The target was tRNA-specific adenosine deaminase.

Target sequence: MEKSKAEVWMRAALAEAKKASLADEVPVGAVVVLDDEIISSAHNEVEALNDATAHAEILAIRRAGEKLAAWRLSEASLFVTLEPCTMCIGACVLSRIKNLYFGAYDERQGAVGSIYDLSNHEQLPKSINVYPEVLAEESARLLREFFGGIRGKR

Starting binder sequence: MSAEQYVAQIARFMERKLGRPLSDEQLARVRALVEAAELQERRRMLAVANNGGNPDLIEGPGAEEFADLFAELEAEMR

Predicted complex (target, then binder):
Amino acid sequence: MEKSKAEVWMRAALAEAKKASLADEVPVGAVVVLDDEIISSAHNEVEALNDATAHAEILAIRRAGEKLAAWRLSEASLFVTLEPCTMCIGACVLSRIKNLYFGAYDERQGAVGSIYDLSNHEQLPKSINVYPEVLAEESARLLREFFGGIRGKR
Amino acid sequence: MSAEQYVAQIARFMERKLGRPLSDEQLARVRALVEAAELQERRRMLAVANNGGNPDLIEGPGAEEFADLFAELEAEMR
């Protein structure tokens, strides 16, 4: 995929992340792309849904499956503004996502290069390509502003 | 991750792509490159390894240097 196209899709994920911020959610957004079209969009809704699993990636994958009437997202790409955690990289592998693009690394919970890399598990076939740091500075800025605002409310 | 953890993860991706284990000498070359690298360079090396040695869309220090090493090791195994 061309760099300029990857950035277009990541900007769409960033727009979702901004919606999360406005709803007082951690500002993580995701889009699933297939055949040069966004087939699903989502953002973090953990607080809104009282659901610890309502991460942007999980919601985007579910919505893509619903749109396609299929659980295999085999040629699709996932764009997410923050490095996936353990749960979300597992969902990417299980759903057969072909390419994962992410923005900023997550030192605290990132499972695709920060804490460890579960896309490289011995017992799972290697099936997902990973492209980090797509518009990473914009993603990181959004997170810093969100957590800086919380810290300032004290 | 530690440098040692990056080396282990990178080597695993390389061996999966190459279909056989790296020799001790080949692993030592990978280790030397990773140990000399800064954190963001190591992260990019890992991402290039994940993609079979292809640095496309993985820009910045470390990516091309590791891709060159990967290609060199691949050629040695033919």
């Amino acid at each position: 995929m061309e760099k300029s196209k990857a950035e277009v899709w990541m900007r769409a994920a960033l727009a979702e992340a901004k919606k999360a911020s406005l709803a007082d959610e951690v500002p993580v957004g995701a889009v699933v792309v297939l055949d040069d079209e966004i087939i699903s969009s989502a953002h973090n809704e953990v607080e809104a849904l009282n659901d610890a699993t309502a991460h942007a990636e999980i919601l985007a994958i579910r919505r893509a499956g619903e749109k396609l009437a299929a659980w295999r997202l085999s040629e699709a790409s996932l764009f997410v503004t923050l490095e996936p955690c353990t749960m979300c990289i597992g969902a990417c592998v299980l759903s057969r996502i072909k390419n994962l693009y992410f923005g900023a690394y997550d030192e605290r919970q990132g499972a695709v290069g920060s804490i460890y890399d579960l896309s490289n598990h011995e017992q799972l076939p290697k099936s997902i390509n990973v492209y980090p740091e797509v518009l990473a500075e914009e993603s990181a800025r959004l997170l810093r502003e969100f957590f800086g605002g919380i810290r300032g409310k004290r | 991750m530690s440098a040692e953890q990056y080396v282990a993860q990178i080597a695993r991706f390389m061996e999966r792509k190459l279909g056989r284990p790296l020799s001790d000498e080949q692993l030592a070359r990978v280790r030397a490159l990773v140990e000399a690298a800064e954190l963001q360079e190591r992260r990019r090396m890992l991402a290039v390894a994940n993609n079979g040695g292809n640095p496309d869309l993985i820009e910045g220090p470390g990516a091309e240097e590791f891709a060159d090493l990967f290609a060199e090791l691949e050629a040695e195994m033919r």

All structures and effects on binding were computed, not measured in experiments.

## Round 1: Arg43

Mutating binder Arg43 to Met gave a worse prediction than the baseline, initially the starting design. From helix 3, the arginine had rested against target Tyr105, formed a salt bridge with Glu107 and hydrogen-bonded to Ser114. The variant could not be placed reliably, but methionine's lack of charge offered a plausible explanation.

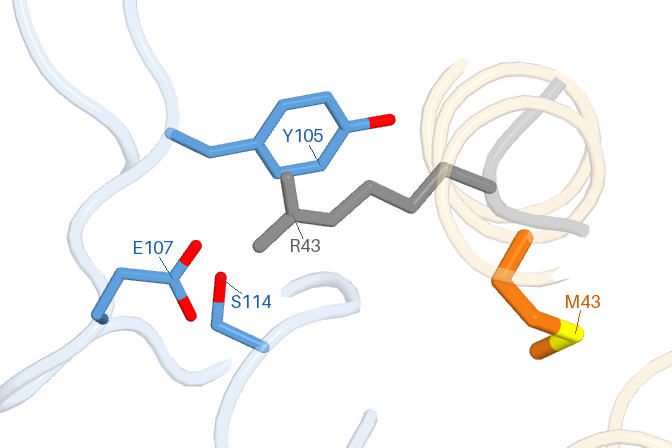
Arg43 to Met, overlaid on the baseline pose, with the old side chain gray, the new one orange, and target Tyr105, Glu107 and Ser114 blue. These views use one predicted model apiece and draw its polar contacts as dashes; a bond that most other predictions lack is treated as absent in the text.

## Round 2: Leu39 and Ala47

Leu39 to Ser and Ala47 to Arg in the binder were together expected to lower affinity. Leu39 had only grazed target Glu107, while Ala47 lay against target Pro132. No dependable binding geometry emerged. Arginine may have crowded a site suited to a methyl group, although the two effects were not separated.

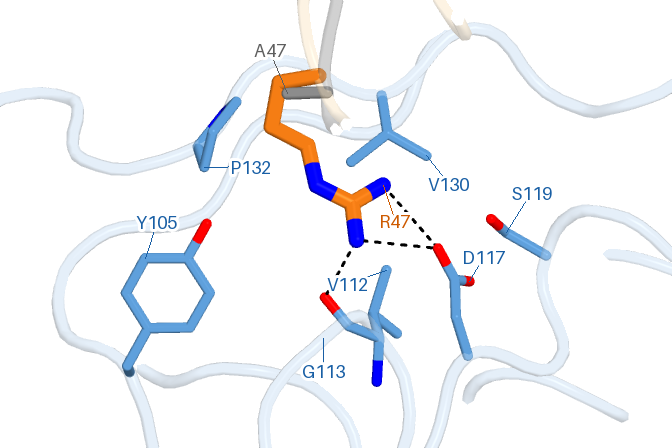
Ala47 to Arg near target Tyr105, Val130 and Pro132.

## Round 3: Arg43 and Leu46

Our model suggested that binder mutations Arg43 to Lys and Leu46 to Ile hindered recognition of the target. The original residues had met target Glu107 and Asp117, respectively; the new contacts were uncertain. Charge and hydrophobicity were both conserved, so side-chain shape probably mattered at one or both positions.

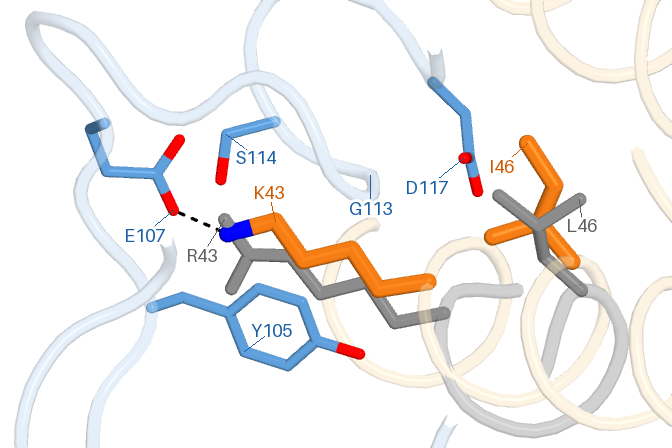
Arg43 to Lys and Leu46 to Ile near target Tyr105, Glu107 and Asp117.

## Round 4: Gln9

Compared with the baseline, binder Gln9 to Asn was predicted to be better, and it was carried forward. This helix 1 residue kept both its backbone and side-chain hydrogen bonds to target Asn120. Elsewhere, binder Arg43 lost its bond to target Ser114, and binder Leu46 eased away from target Asp117. The contacts did not explain the gain.

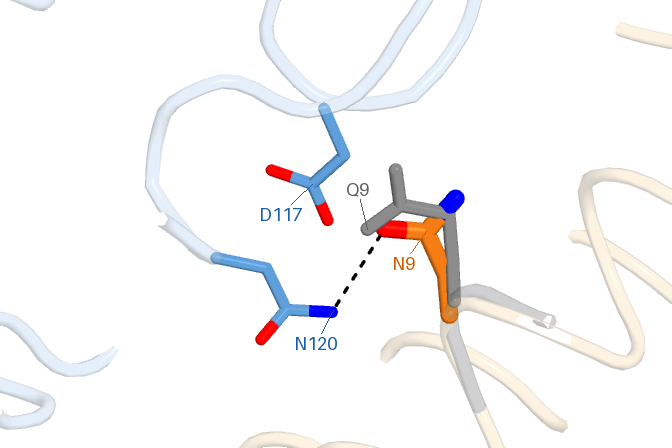
Gln9 to Asn beside target Asp117 and Asn120.

## Round 5: Leu39

Leu39 to Ala in the binder was expected to lower affinity sharply. Leucine's marginal contact with target Glu107 could hardly account for this, and the variant's placement was unresolved. The larger side chain may have helped support helix 3.

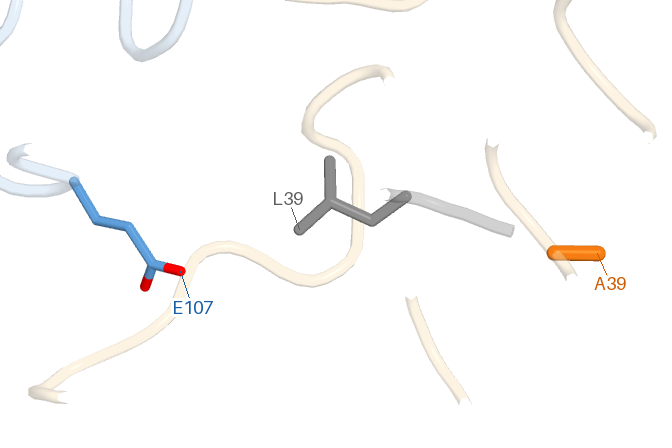
Leu39 to Ala, overlaid on the baseline pose near target Glu107.

## Round 6: Leu46

Our model suggested that binder Leu46 to Lys greatly hindered recognition. Leucine had lightly brushed target Gly113 and Asp117. Lysine might have been thought a good partner for that aspartate, yet no convincing complex resulted, perhaps because partly burying a charge cost more than pairing it returned.

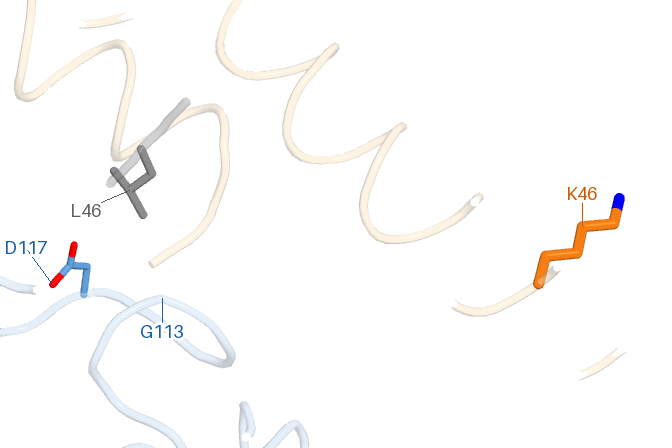
Leu46 to Lys, overlaid on the baseline pose near target Gly113 and Asp117.

## Round 7: Arg16 and Phe66

Binder mutations Arg16 to Lys and Phe66 to Met gave a better prediction than the baseline, and both were kept. Arginine had hydrogen-bonded to the backbone of target His121, Glu122 and Leu124. Lysine retained the His121 and Leu124 bonds and exchanged Glu122 for Asn120, possibly fitting this loop better. Position 66, in helix 4, made no lasting target contact with either side chain, but an indirect contribution could not be excluded.

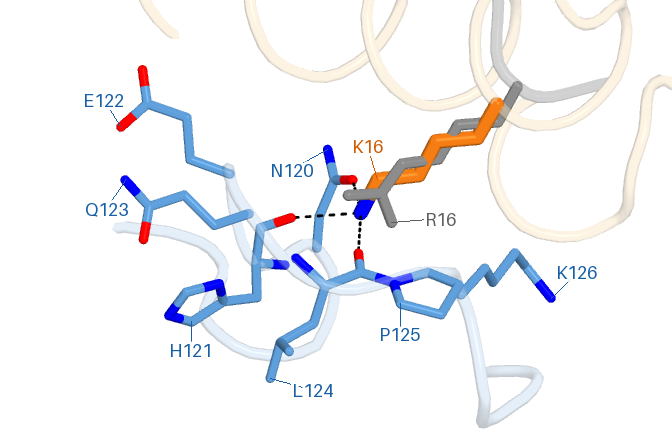
Arg16 to Lys beside target Asn120, His121, Glu122 and Leu124.

## Round 8: Met1

Met1 to Phe in the binder was expected to reduce affinity severely. The methionine had nestled against target Gly113 and Tyr116 while forming a backbone-to-backbone hydrogen bond with Ser114. The variant had no well-defined position, suggesting that a rigid ring could not follow this surface as the flexible chain had.

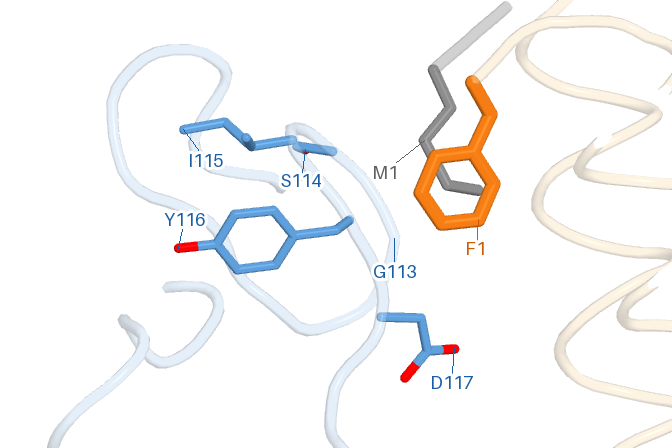
Binder Met1 to Phe near target Gly113, Ser114 and Tyr116.

## Round 9: Phe13 and Pro55

Our model suggested that binder Phe13 to Tyr with Pro55 to Gln strongly hindered recognition. Tyrosine preserved the ring's packing against target Asn120 and Lys126 and added hydrogen bonds to Asp117 and Ser119. Helix 3 also gained contacts, although binder Arg12 lost its bond to the target Asn120 backbone. These mostly favorable changes did not explain the outcome. Position 55 had no persistent target contact, but removing proline may have loosened its loop.

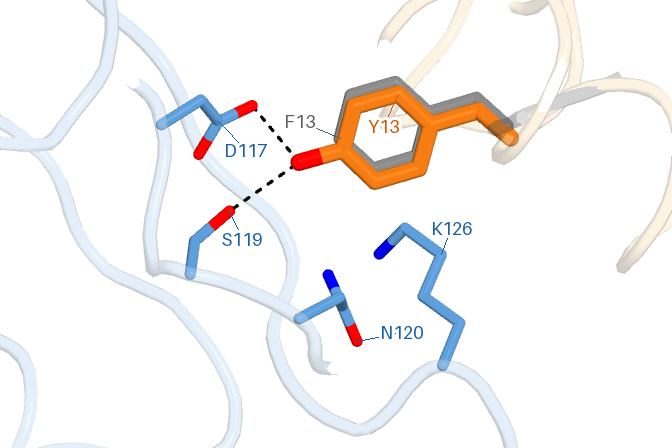
Phe13 to Tyr among target Asp117, Ser119, Asn120 and Lys126.

## Round 10: Leu18

Against the baseline, binder Leu18 to Phe was predicted to be worse. Neither side chain consistently reached the target from helix 1, but binder Leu57 lost its packing against target Lys3. Any effect was presumably indirect, perhaps through the binder's own packing.

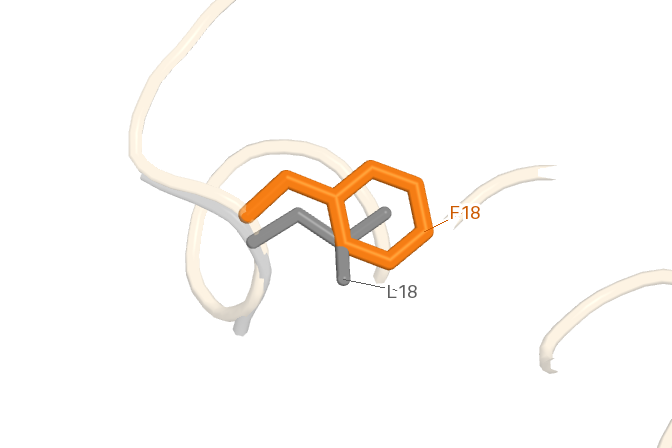
Leu18 to Phe, with no target residue close enough to be drawn.

## Round 11: Arg12, Phe13 and Asp56

Arg12 to Leu, Phe13 to Tyr and Asp56 to Ser in the binder were expected to raise affinity, and all three entered the baseline. Leu12 gave up arginine's hydrogen bond but still lay against target Asn120 and Glu122. Tyr13 again added bonds to target Asp117 and Ser119, while Ser56, like the aspartate, only skimmed target Tyr131. Binder Asn50 gained a bond to the backbone of target Ile128.

No single mutation could be credited. However, Tyr13 was evidently acceptable here, which pointed to Pro55 to Gln, or to tyrosine's different neighbors, as the trouble in round 9.

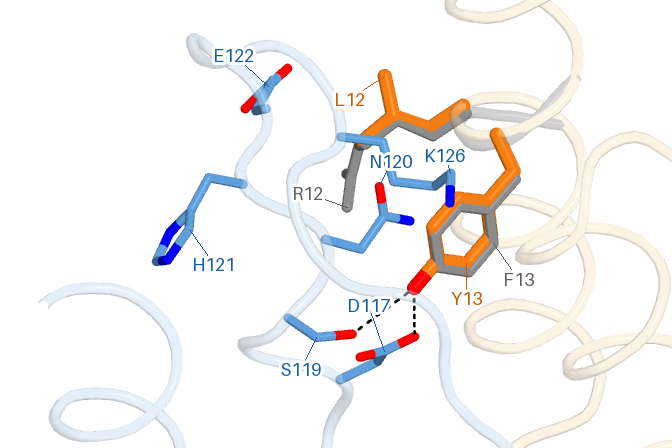
Phe13 to Tyr and Arg12 to Leu near target Asp117, Ser119, Asn120 and Glu122.

## Round 12: Asn50

Our model suggested that binder Asn50 to Arg greatly impaired recognition. Asparagine had hydrogen-bonded to the backbone of target Ile128 and Val130 and, through its own backbone, to Lys126. Arginine instead bonded to the target Val112 backbone and formed a salt bridge with Asp117, while binder Asn51 lost its hydrogen bonds to target Val130 and Tyr131. The new interactions apparently could not replace the network along this target strand.

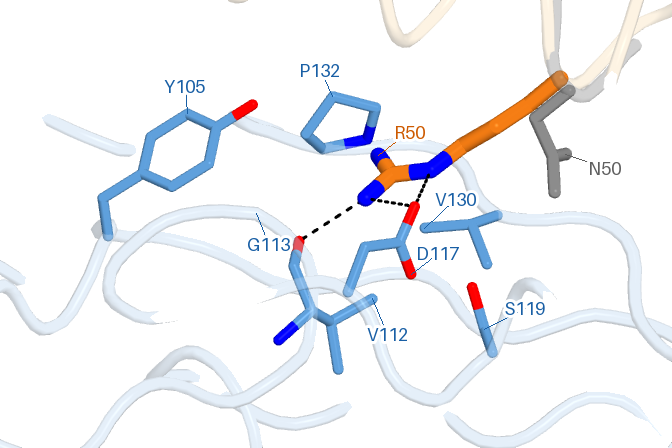
Asn50 to Arg near target Val112, Asp117 and Val130.

## Round 13: Asn9, Leu39 and Arg43

Binder mutations Asn9 to Lys, Leu39 to His and Arg43 to Thr gave a far worse prediction than the baseline. Together they removed the amide bonded to target Asn120, the leucine near target Glu107 and the charge paired with that glutamate. The new arrangement was uncertain, and any of the three could have contributed.

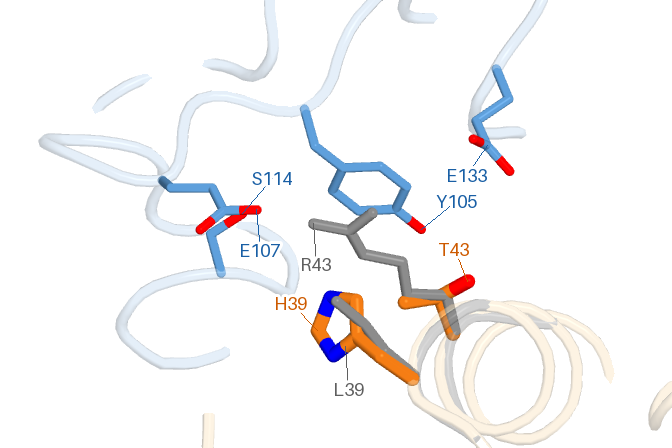
Arg43 to Thr and Leu39 to His, overlaid on the baseline pose near target Tyr105 and Glu107.

## Round 14: Asn50

Asn50 to Glu in the binder was expected to lower affinity steeply. No trustworthy complex was obtained. Unlike asparagine, a glutamate side chain cannot donate hydrogen bonds, and like arginine it is longer. Both substitutions thus suggested that the backbone of target Ile128 and Val130 suited a short, neutral amide.

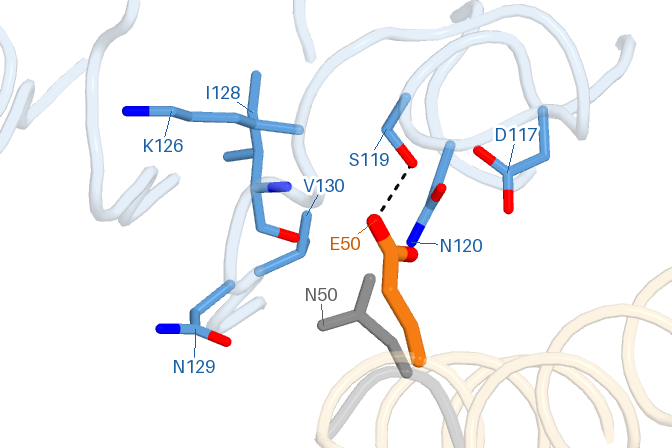
Asn50 to Glu near target Lys126, Ile128 and Val130.

## Round 15: Gln40 and Asn51

Our model suggested that binder Gln40 to His with Asn51 to Tyr severely hindered recognition. Gln40 had hydrogen-bonded to target Glu133, and Asn51 to target Tyr131 and the Val130 backbone. The replacement rings may have been unable to reproduce these bonds, although their contacts were unresolved and neither was tested alone.

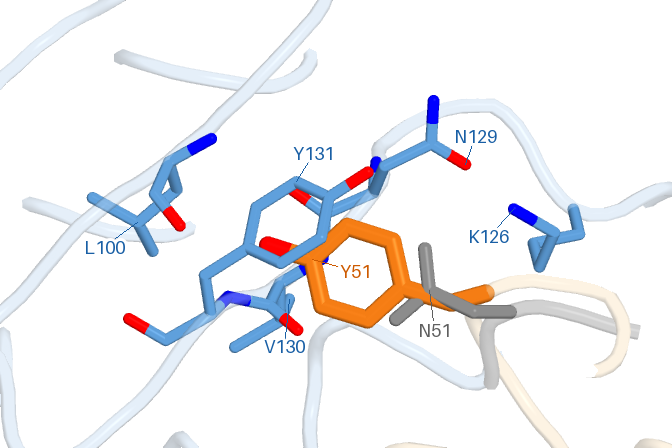
Asn51 to Tyr, overlaid on the baseline pose near target Val130 and Tyr131.

## Round 16: Met1 and Leu46

Relative to the baseline, binder Met1 to Asn with Leu46 to Val was predicted to be far worse. The variant could not be positioned with confidence. Short, polar asparagine probably sacrificed methionine's packing against target Gly113 and Tyr116, while valine, a poorer helix former than leucine, may have unsettled helix 3.

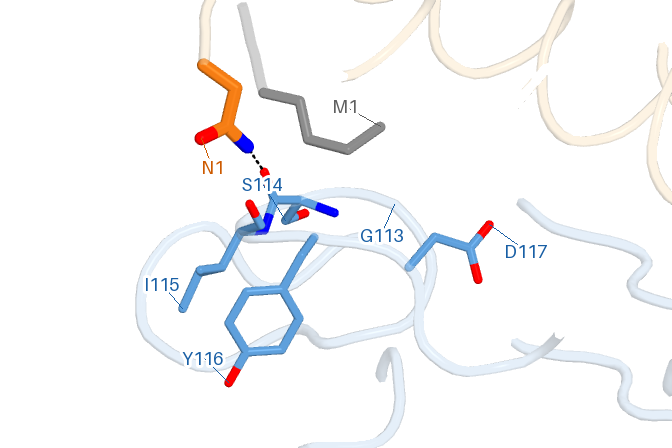
Binder Met1 to Asn near target Gly113, Ser114 and Tyr116.

## Round 17: Arg43

Arg43 to Met in the binder, now made on the updated baseline, was expected to lower affinity greatly. As in round 1, no reliable geometry emerged. Arginine no longer bonded to target Ser114 in this baseline, so its salt bridge with Glu107 and its fit against Tyr105 were the likelier losses.

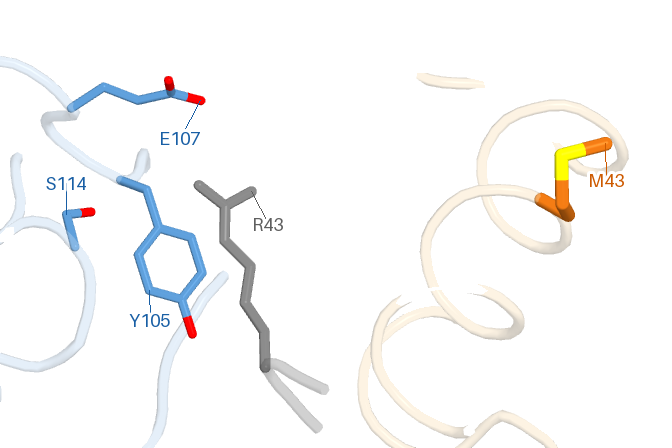
Arg43 to Met, overlaid on the baseline pose near target Tyr105, Glu107 and Ser114.

## Round 18: Leu57 and Glu59

Our model suggested that Leu57 to Lys and Glu59 to Asp, in a binder loop, strongly hindered recognition. Lys57 stayed against target Tyr131 and bonded to the target's Met1 backbone, but lost leucine's packing against target Lys3. Asp59 kept the salt bridge to Lys3 without glutamate's packing, and binder Asn50 lost its bond to target Ile128. Poorer packing and an added positive charge near Lys3 may both have contributed.

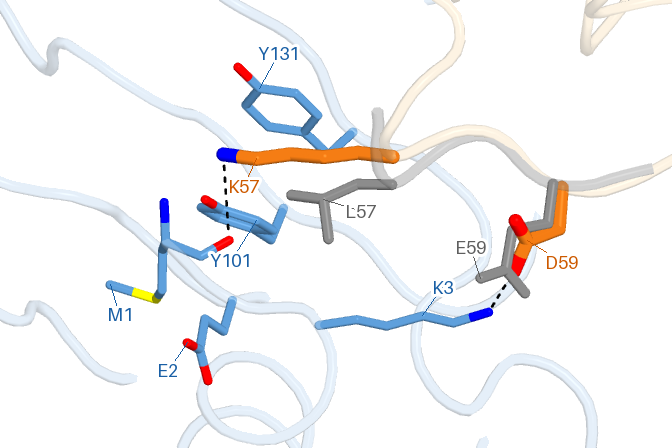
Leu57 to Lys and Glu59 to Asp near target Met1, Lys3 and Tyr131.

## The final design

The best design came from round 11 and was predicted to bind far better than the start, with a confidently modelled interface. It carried Gln9 to Asn, Arg12 to Leu, Phe13 to Tyr, Arg16 to Lys, Asp56 to Ser and Phe66 to Met.

Final binder sequence: MSAEQYVANIALYMEKKLGRPLSDEQLARVRALVEAAELQERRRMLAVANNGGNPSLIEGPGAEEMADLFAELEAEMR

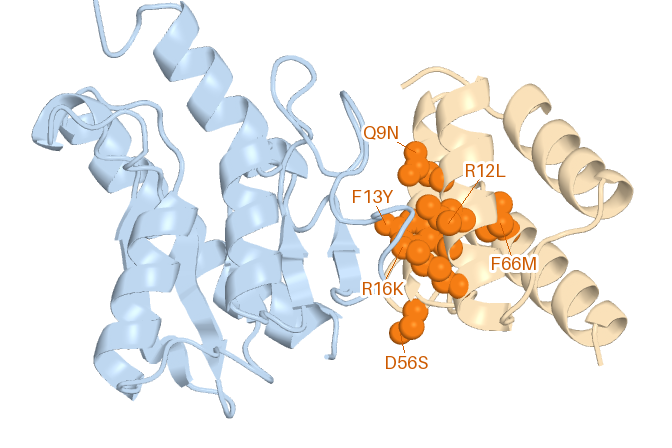
The final complex, with the target pale blue, the binder pale orange and side chains that differ from the start as orange spheres.

Against the target loop from Asp117 to Lys126, the predictions favored a short amide at binder position 9, a nonpolar chain at 12, a hydroxyl-bearing ring at 13 and lysine at 16, though only Asn9 was tested alone. On helix 3, they favored arginine at 43 for target Tyr105 and Glu107, and asparagine at 50 for the backbone of target Ile128 and Val130. They also favored flexible methionine at binder position 1 and leucines at 39 and 46, despite the leucines' slight contact with the target.

With less certainty, since these changed only in combination, the predictions supported keeping the binder's amides at 40 and 51, small Ala47, loop residue Pro55, and Leu57 and Glu59 around target Lys3. They argued against removing the charge at binder position 43, putting a phenyl ring at 1, or introducing charges at 46 or 50, even where a new salt bridge seemed within reach.